Minibinder design against a tail fiber protein

The target is a tail fiber protein from Leotiomycetes.

Target sequence: MIVIGEGINGTIAEDARASLDEVIDQLRAEGRLEAGQETTHETLKWTTETIRAAGDFEKTVNLKPLETLGVTTGQGNMKGNIKWTGPIVYHDVLPDPPTYQQIAPGYEVIGILALGTLQLPEIGESGKKEISSGSVAYFRGSDPVVYRSCGGGRGILFYISI

Starting binder sequence: SQKELEKKVPEFYKTLAELEAEAKEVNKGQDEAFRKAIAQNLRGLEQLIDALAAEMKKPEGERDIEHAEDAASLTEINANFIRDMFAKARQ

Here is the predicted structure of the unmutated complex.
Amino acid sequence: MIVIGEGINGTIAEDARASLDEVIDQLRAEGRLEAGQETTHETLKWTTETIRAAGDFEKTVNLKPLETLGVTTGQGNMKGNIKWTGPIVYHDVLPDPPTYQQIAPGYEVIGILALGTLQLPEIGESGKKEISSGSVAYFRGSDPVVYRSCGGGRGILFYISI
Amino acid sequence: SQKELEKKVPEFYKTLAELEAEAKEVNKGQDEAFRKAIAQNLRGLEQLIDALAAEMKKPEGERDIEHAEDAASLTEINANFIRDMFAKARQ
């Protein structure tokens, strides 16, 4: 199950998306976004604009949507529970055969802040999802991810520790 | 304050060095996937500290304080994430 939450201003998200163009173009030129990799995405360096995007998200995050995942948010402030890993880009072509992964089974919730339009793979019994630039997708870390098609776009990956 | 942010730069580099040293010990008992994940997070932490340091080298009137505050906040969070990874590895 994928739950969509509010994220950040679309202009901030688009600036962050654009800030990754050069590194992504370089990775593509080097053939690092092609099939044959064991992973579904590359972790990218932080940029000024992606730092701002993550920072803005922290200031305004509402974790109420996590109740739909059956996750109890508790009574305390949940902002301190966000653990950022960094910007990512999905590979253009998925591994063959398709990889079936649990991304972070030790964490209850995974979040991806979309930088530009983001295509998510099948997660658990949810079909493919497209999410708008600046929106957030949440899913459980224990849910299996099915990678069957090319290209998901860019985002900032984080975990939520409950 | 800007003086507080300036003080955080050397403190954060010390934290990075401590986490890098701890990673060498933790990694001895871990597979390649874990070692790669730790290395990626340590590089991300350094980049965040470098971003803060670069902003604080600018003249005070030219600094983007919101950017510096964001970089500092993300540095603390990323450092705590690495500590959580170490704690989980030791279980």

Every effect on binding described here, like every structure, is predicted by computation and has not been measured.

1. The first candidate, L48->G + F81->I in the binder, gives a large predicted loss against the starting design. Binder L48, on helix 2, originally rests against target W46 and I51, while F81, on helix 3, meets target K83, T85, Y107 and Y159. The edited binder cannot be placed reliably on the target. Removing hydrophobic surface from both helices is a plausible cause, though the edits cannot be judged separately.

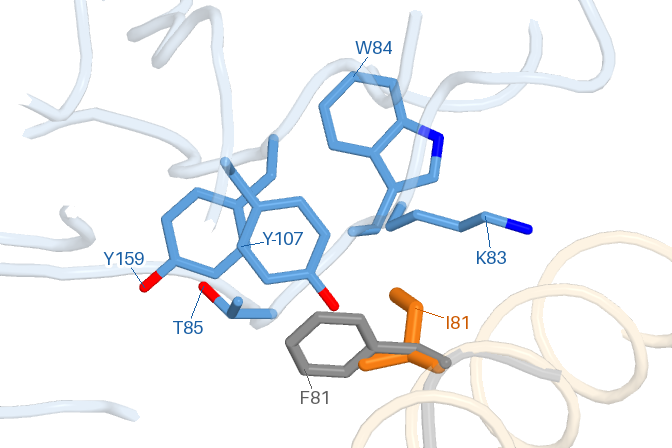
Binder edit F81->I, with the candidate laid onto the earlier design's pose, showing the old side chain in gray, the new one in orange and target K83, W84, T85, Y107 and Y159 in blue. Dashes in these pictures mark polar contacts in a single prediction; the text goes by what most predictions agree on, which may be fewer bonds.

2. With N78->R, the binder is predicted to bind much more weakly than the starting design. Binder N78, on helix 3, only grazes target W46 and W84, and with arginine there is no dependable model of the complex. A long, charged side chain may be difficult to accommodate beside these tryptophans.

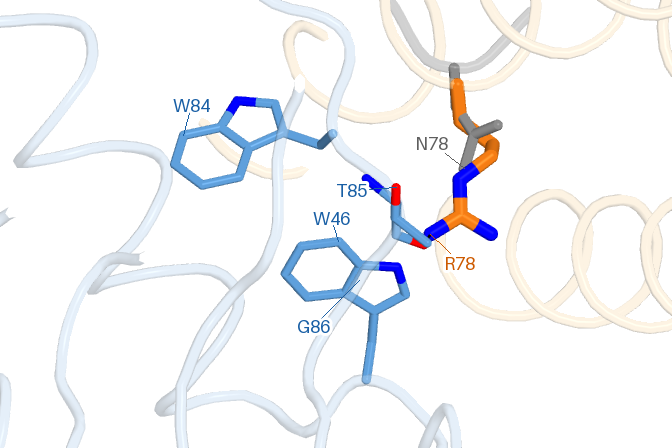
Binder edit N78->R beside target W46, W84, T85 and G86.

3. N41->Y + F81->V is computed to be strongly unfavorable. On binder helix 2, N41 lightly brushes target W84 and T85, and the tyrosine settles against T85. Valine at binder position 81 still reaches target K83 and Y159 but gives up T85 and Y107. Losing the ring's broad coverage may outweigh anything the tyrosine adds, although the tyrosine could carry a cost of its own.

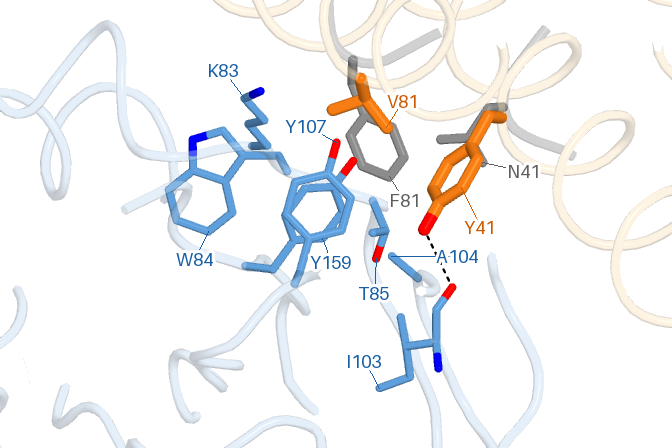
Binder edits N41->Y + F81->V with target residues including K83, W84, T85, Y107 and Y159.

4. D70->S brings a predicted loss. Binder D70, on helix 3, lies against target G55 and forms a salt bridge with target K59, while sitting near the like charge of target D56. Serine contacts target I51 instead. In this setting, the salt bridge seems to be worth more than relief from the nearby repulsion.

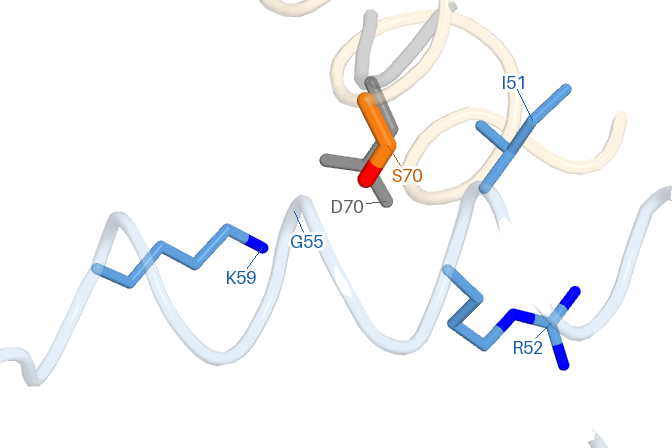
Binder edit D70->S beside target I51, R52, G55 and K59.

5. For Q40->K + Q47->M, both on binder helix 2, the result is a large predicted loss. Binder Q40 has only marginal contact with target T43, whereas Q47 leans on target K45 and hydrogen-bonds to the backbone of target W46. The candidate has no trustworthy placement. Methionine cannot replace that polar bond, and lysine adds positive charge near the stretch carrying target K45, so either edit could contribute.

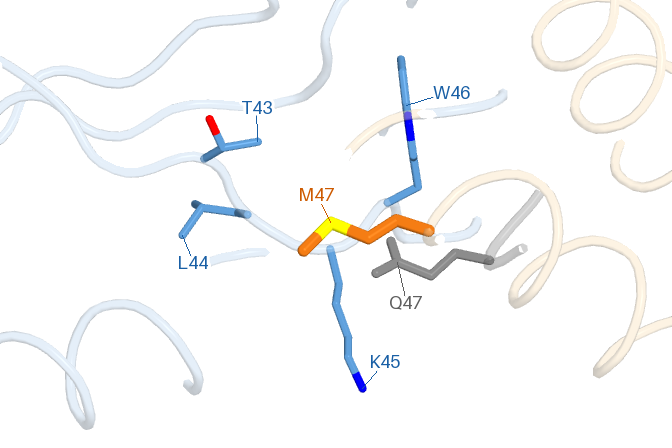
Binder edit Q47->M alongside target T43, L44, K45 and W46.

6. The F81->W candidate is predicted to bind more weakly. Tryptophan touches the same target residues as phenylalanine, namely K83, T85, Y107 and Y159, so the contacts alone do not explain the result. The larger ring may simply match the shape of this patch less well.

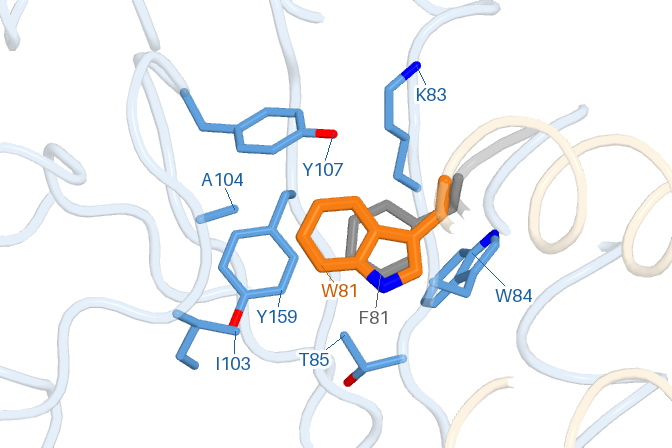
Binder edit F81->W among target residues including K83, T85, Y107 and Y159.

7. D70->E is computed to be highly unfavorable. The edit keeps the negative charge that pairs with target K59 and adds a single methylene group, yet the binder's position on the target becomes uncertain. Aspartate already sits against the target helix at G55, so a longer acid might crowd that surface or bring its charge nearer target D56.

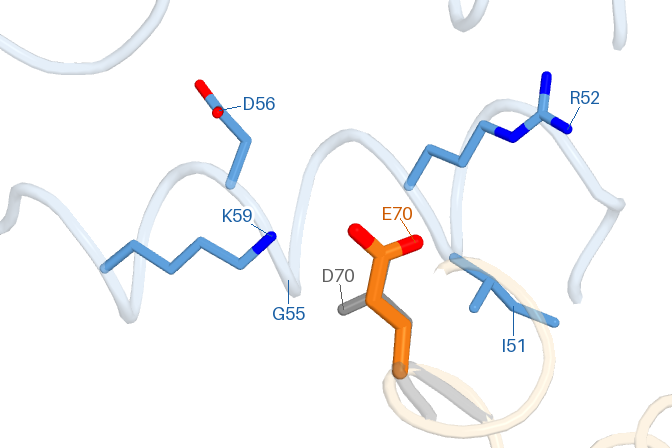
Binder edit D70->E facing target I51, R52, G55, D56 and K59.

8. Q47->I + A71->E produces a large predicted loss, and the modelled complex is too uncertain to assign new contacts. Isoleucine cannot make the side-chain hydrogen bond from binder position 47 to the backbone of target W46. On binder helix 3, A71 just reaches target I51, so glutamate there could force a charge against a hydrophobic side chain. The pairing leaves open which matters more.

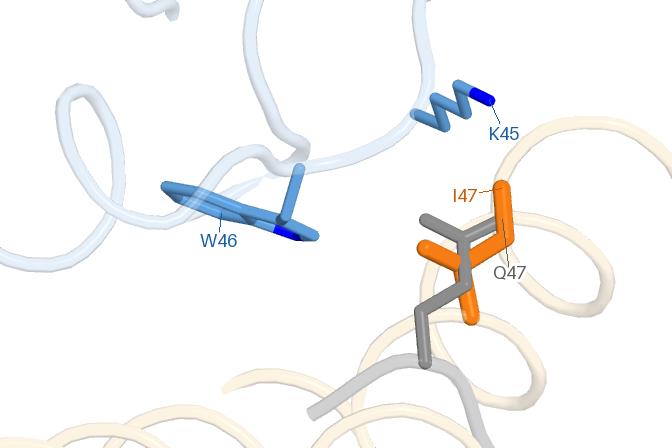
Binder edit Q47->I next to target K45 and W46.

9. After H67->R, the binder is predicted to bind far more weakly, and the starting design remains the running best. Binder H67, on helix 3, sits against target T48 and I51, while the arginine version finds no reliable docking arrangement. This site may prefer a compact ring, and a positive charge could also be repelled by target R52.

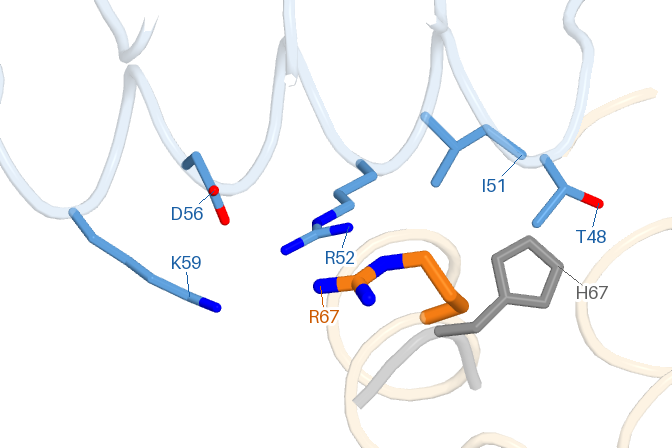
Binder edit H67->R near target T48, I51, R52, D56 and K59.

10. Q47->E gives a predicted gain and becomes the running best. Like glutamine, glutamate lies along target K45 and hydrogen-bonds to the backbone of target W46. Since the contacts are unchanged, the reason has to be inferred. A carboxylate of nearly the same shape may accept the backbone hydrogen bond better and benefit from the lysine's positive charge, although no salt bridge appears.

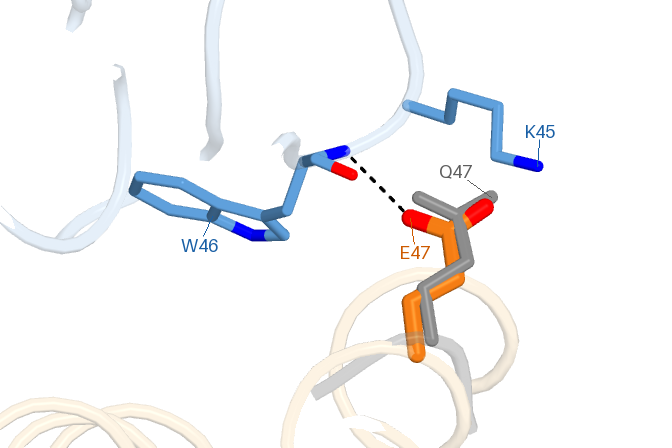
Binder edit Q47->E next to target K45 and W46.

11. Adding A51->H is computed to be favorable, and the edit is carried forward with E47. Alanine at this position on binder helix 2 scarcely reaches target I51. Histidine spans the gap, contacting target T47 and I51 and hydrogen-bonding to the backbone of target W46. Its ability to offer both a ring surface and a polar bond probably suits this spot. Elsewhere, binder D84 gains a hydrogen bond to target Y107, and binder D70 rests on target G55 and is no longer close to target D56.

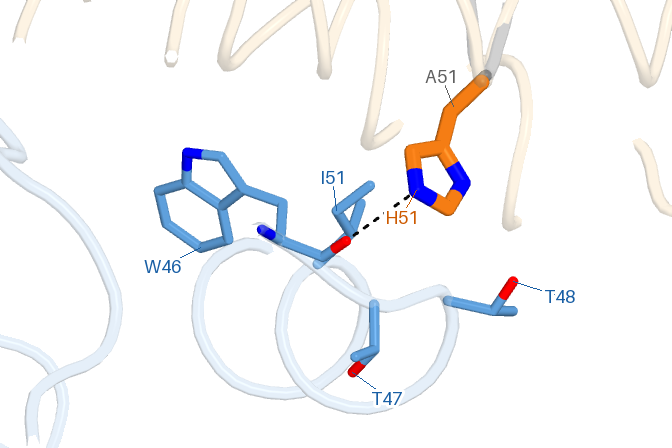
Binder edit A51->H with target W46, T47, T48 and I51.

12. N78->R, now made in the binder carrying E47 and H51, yields a predicted loss. This time the arginine can be placed, and it hydrogen-bonds to the target backbone at W84 and T85, whereas asparagine only skims target W46 and W84. The new bonds may not repay the cost of confining a flexible, charged group and stripping away its water, which would also fit candidate 2.

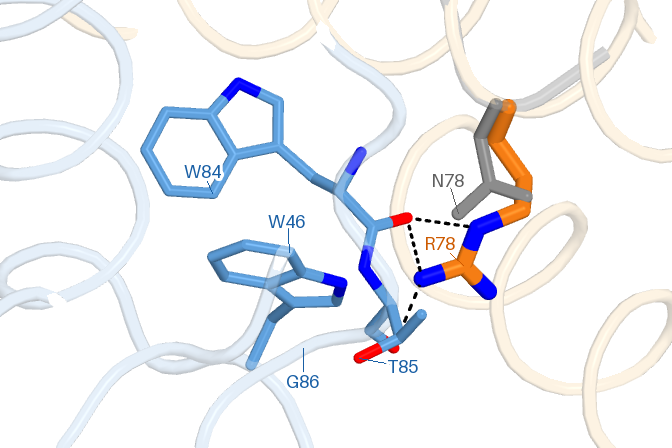
Binder edit N78->R with target W46, W84, T85 and G86.

13. K88->R leaves predicted binding essentially unchanged and is not kept. Binder K88, on helix 3, stretches across target P105, G106 and Y107. Arginine retains the Y107 contact and hydrogen-bonds to the G106 backbone, while binder D70 loses its contact with target G55. The charge is conserved, and the exchange of packing for a hydrogen bond appears roughly even.

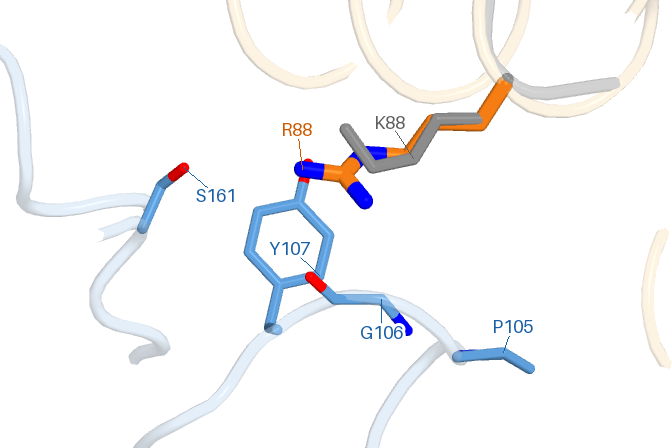
Binder edit K88->R near target P105, G106, Y107 and S161.

14. A37->E is computed to be about neutral, so the running best keeps its alanine. Binder A37 touches target I103, whereas glutamate has no lasting partner on the target. Elsewhere, binder E66 comes into contact with target R52. Either the alanine contact contributes little or the two changes offset each other.

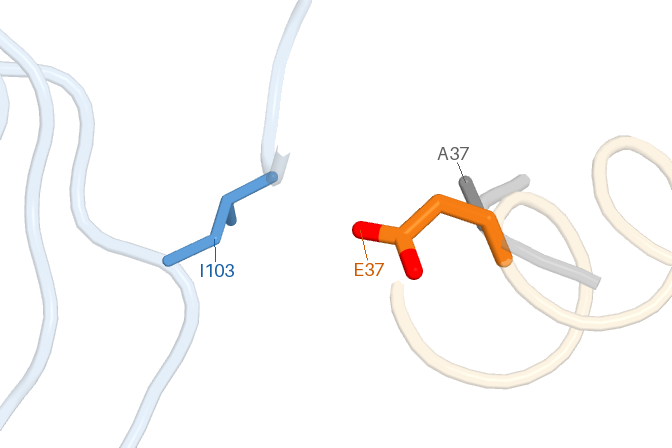
Binder edit A37->E beside target I103.

15. With H67->F + D70->S, the binder is predicted to bind more tightly, and both edits join the running best. Phenylalanine keeps the histidine's contacts with target T48 and I51 and extends to R52. Serine gives up the salt bridge to target K59 and only brushes target I51, G55 and K59. Binder helix 2 engages further: N41 hydrogen-bonds to target W84, E47 lies against target W46, and H51 reaches target T48. Meanwhile binder L74 leaves target W84, and binder F81 and D84 lose their packing and salt bridge, respectively, with target K83. Because D70->S alone is a predicted loss in candidate 4, the more hydrophobic ring is a tempting explanation, but the background differs and the gain belongs to the pair.

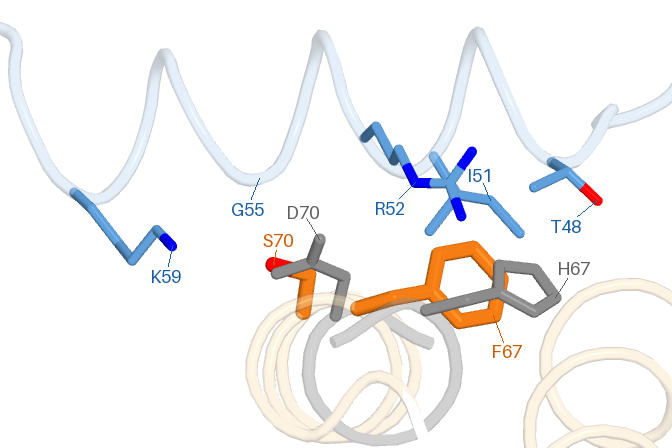
Binder edits H67->F + D70->S facing target T48, I51, R52, G55 and K59.

16. F67->W + S73->V comes out as a predicted loss. Tryptophan still covers target T48, I51 and R52 and adds a hydrogen bond to the T48 backbone. Valine, also on binder helix 3, lacks the hydroxyl that bonds S73 to target E58. New contacts appear elsewhere, including a hydrogen bond from binder Q40 to target T43, but the helix 2 contacts gained in candidate 15 disappear. The missing hydroxyl, a shift caused by the bulkier ring, or both could be responsible.

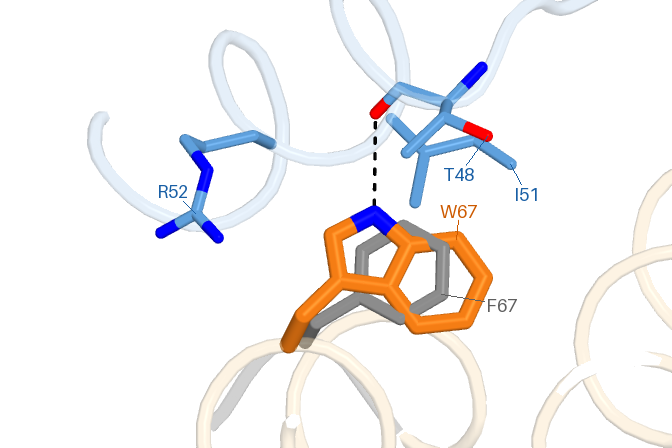
Binder edit F67->W with target T48, I51 and R52.

17. L48->V + S70->D is computed to be strongly unfavorable, and neither edit is kept. Valine still contacts target W46 and I51, and aspartate recovers the contact with target G55 and the salt bridge to target K59. Binder L74 shifts from target A54 to W84 and binder F81 regains target K83, while binder N41 loses its bond to target W84 and binder E47 its packing against target W46. A shorter, beta-branched valine may fill the hydrophobic patch poorly and suit the helix less well, but aspartate might also be a poor partner for binder F67.

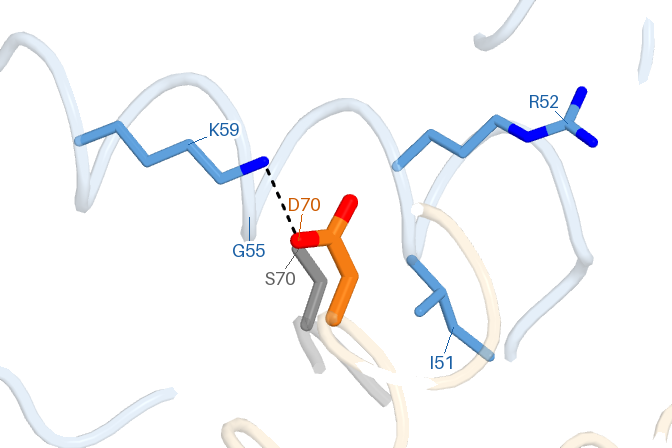
Binder edit S70->D beside target I51, R52, G55 and K59.

The best design overall is candidate 15, which carries Q47->E + A51->H + H67->F + D70->S. It shows a large predicted gain over the starting design, and its interface is modelled with confidence.

Final binder sequence: SQKELEKKVPEFYKTLAELEAEAKEVNKGQDEAFRKAIAQNLRGLEELIDHLAAEMKKPEGERDIEFAESAASLTEINANFIRDMFAKARQ

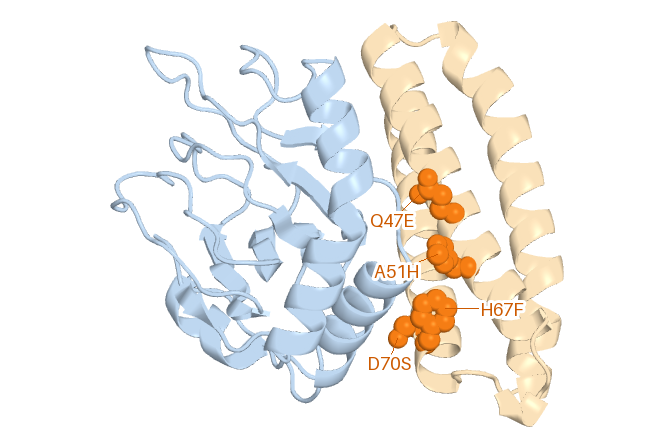
The whole final complex, with the target in pale blue, the binder in pale orange and the side chains that differ from the start as orange spheres.

The predictions favor a binder that covers target W46 and I51 with hydrophobic side chains, supplied here by L48 and L74, and surrounds them with well-fitted rings and polar groups. On binder helix 2, they favor glutamate at 47, against target K45 and the W46 backbone, and histidine at 51, against target T47, T48 and I51. That histidine's backbone hydrogen bond is absent from the final model, so its packing looks like the steadier feature. On helix 3, they favor phenylalanine at 67, over target T48, I51 and R52, together with serine at 70.

A second patch, around target W84, holds binder I77 and F81. Phenylalanine fares best of the residues tried at 81, where it also reaches target Y107 and Y159. The final model adds hydrogen bonds from binder N41 to target W84, binder S73 to target E58 and binder N78 to the target T85 backbone, plus a salt bridge from binder D64 to target R52, though their separate contributions are unknown.

The predictions argue against arginine at binder positions 67 and 78, glutamate at 70 and tryptophan at 81. Shrinking L48 or F81, or making 47 or 73 hydrophobic, also looks risky, on evidence from paired edits only. Overall, they favor side chains of suitable size and shape over those that merely add a hydrogen bond or salt bridge.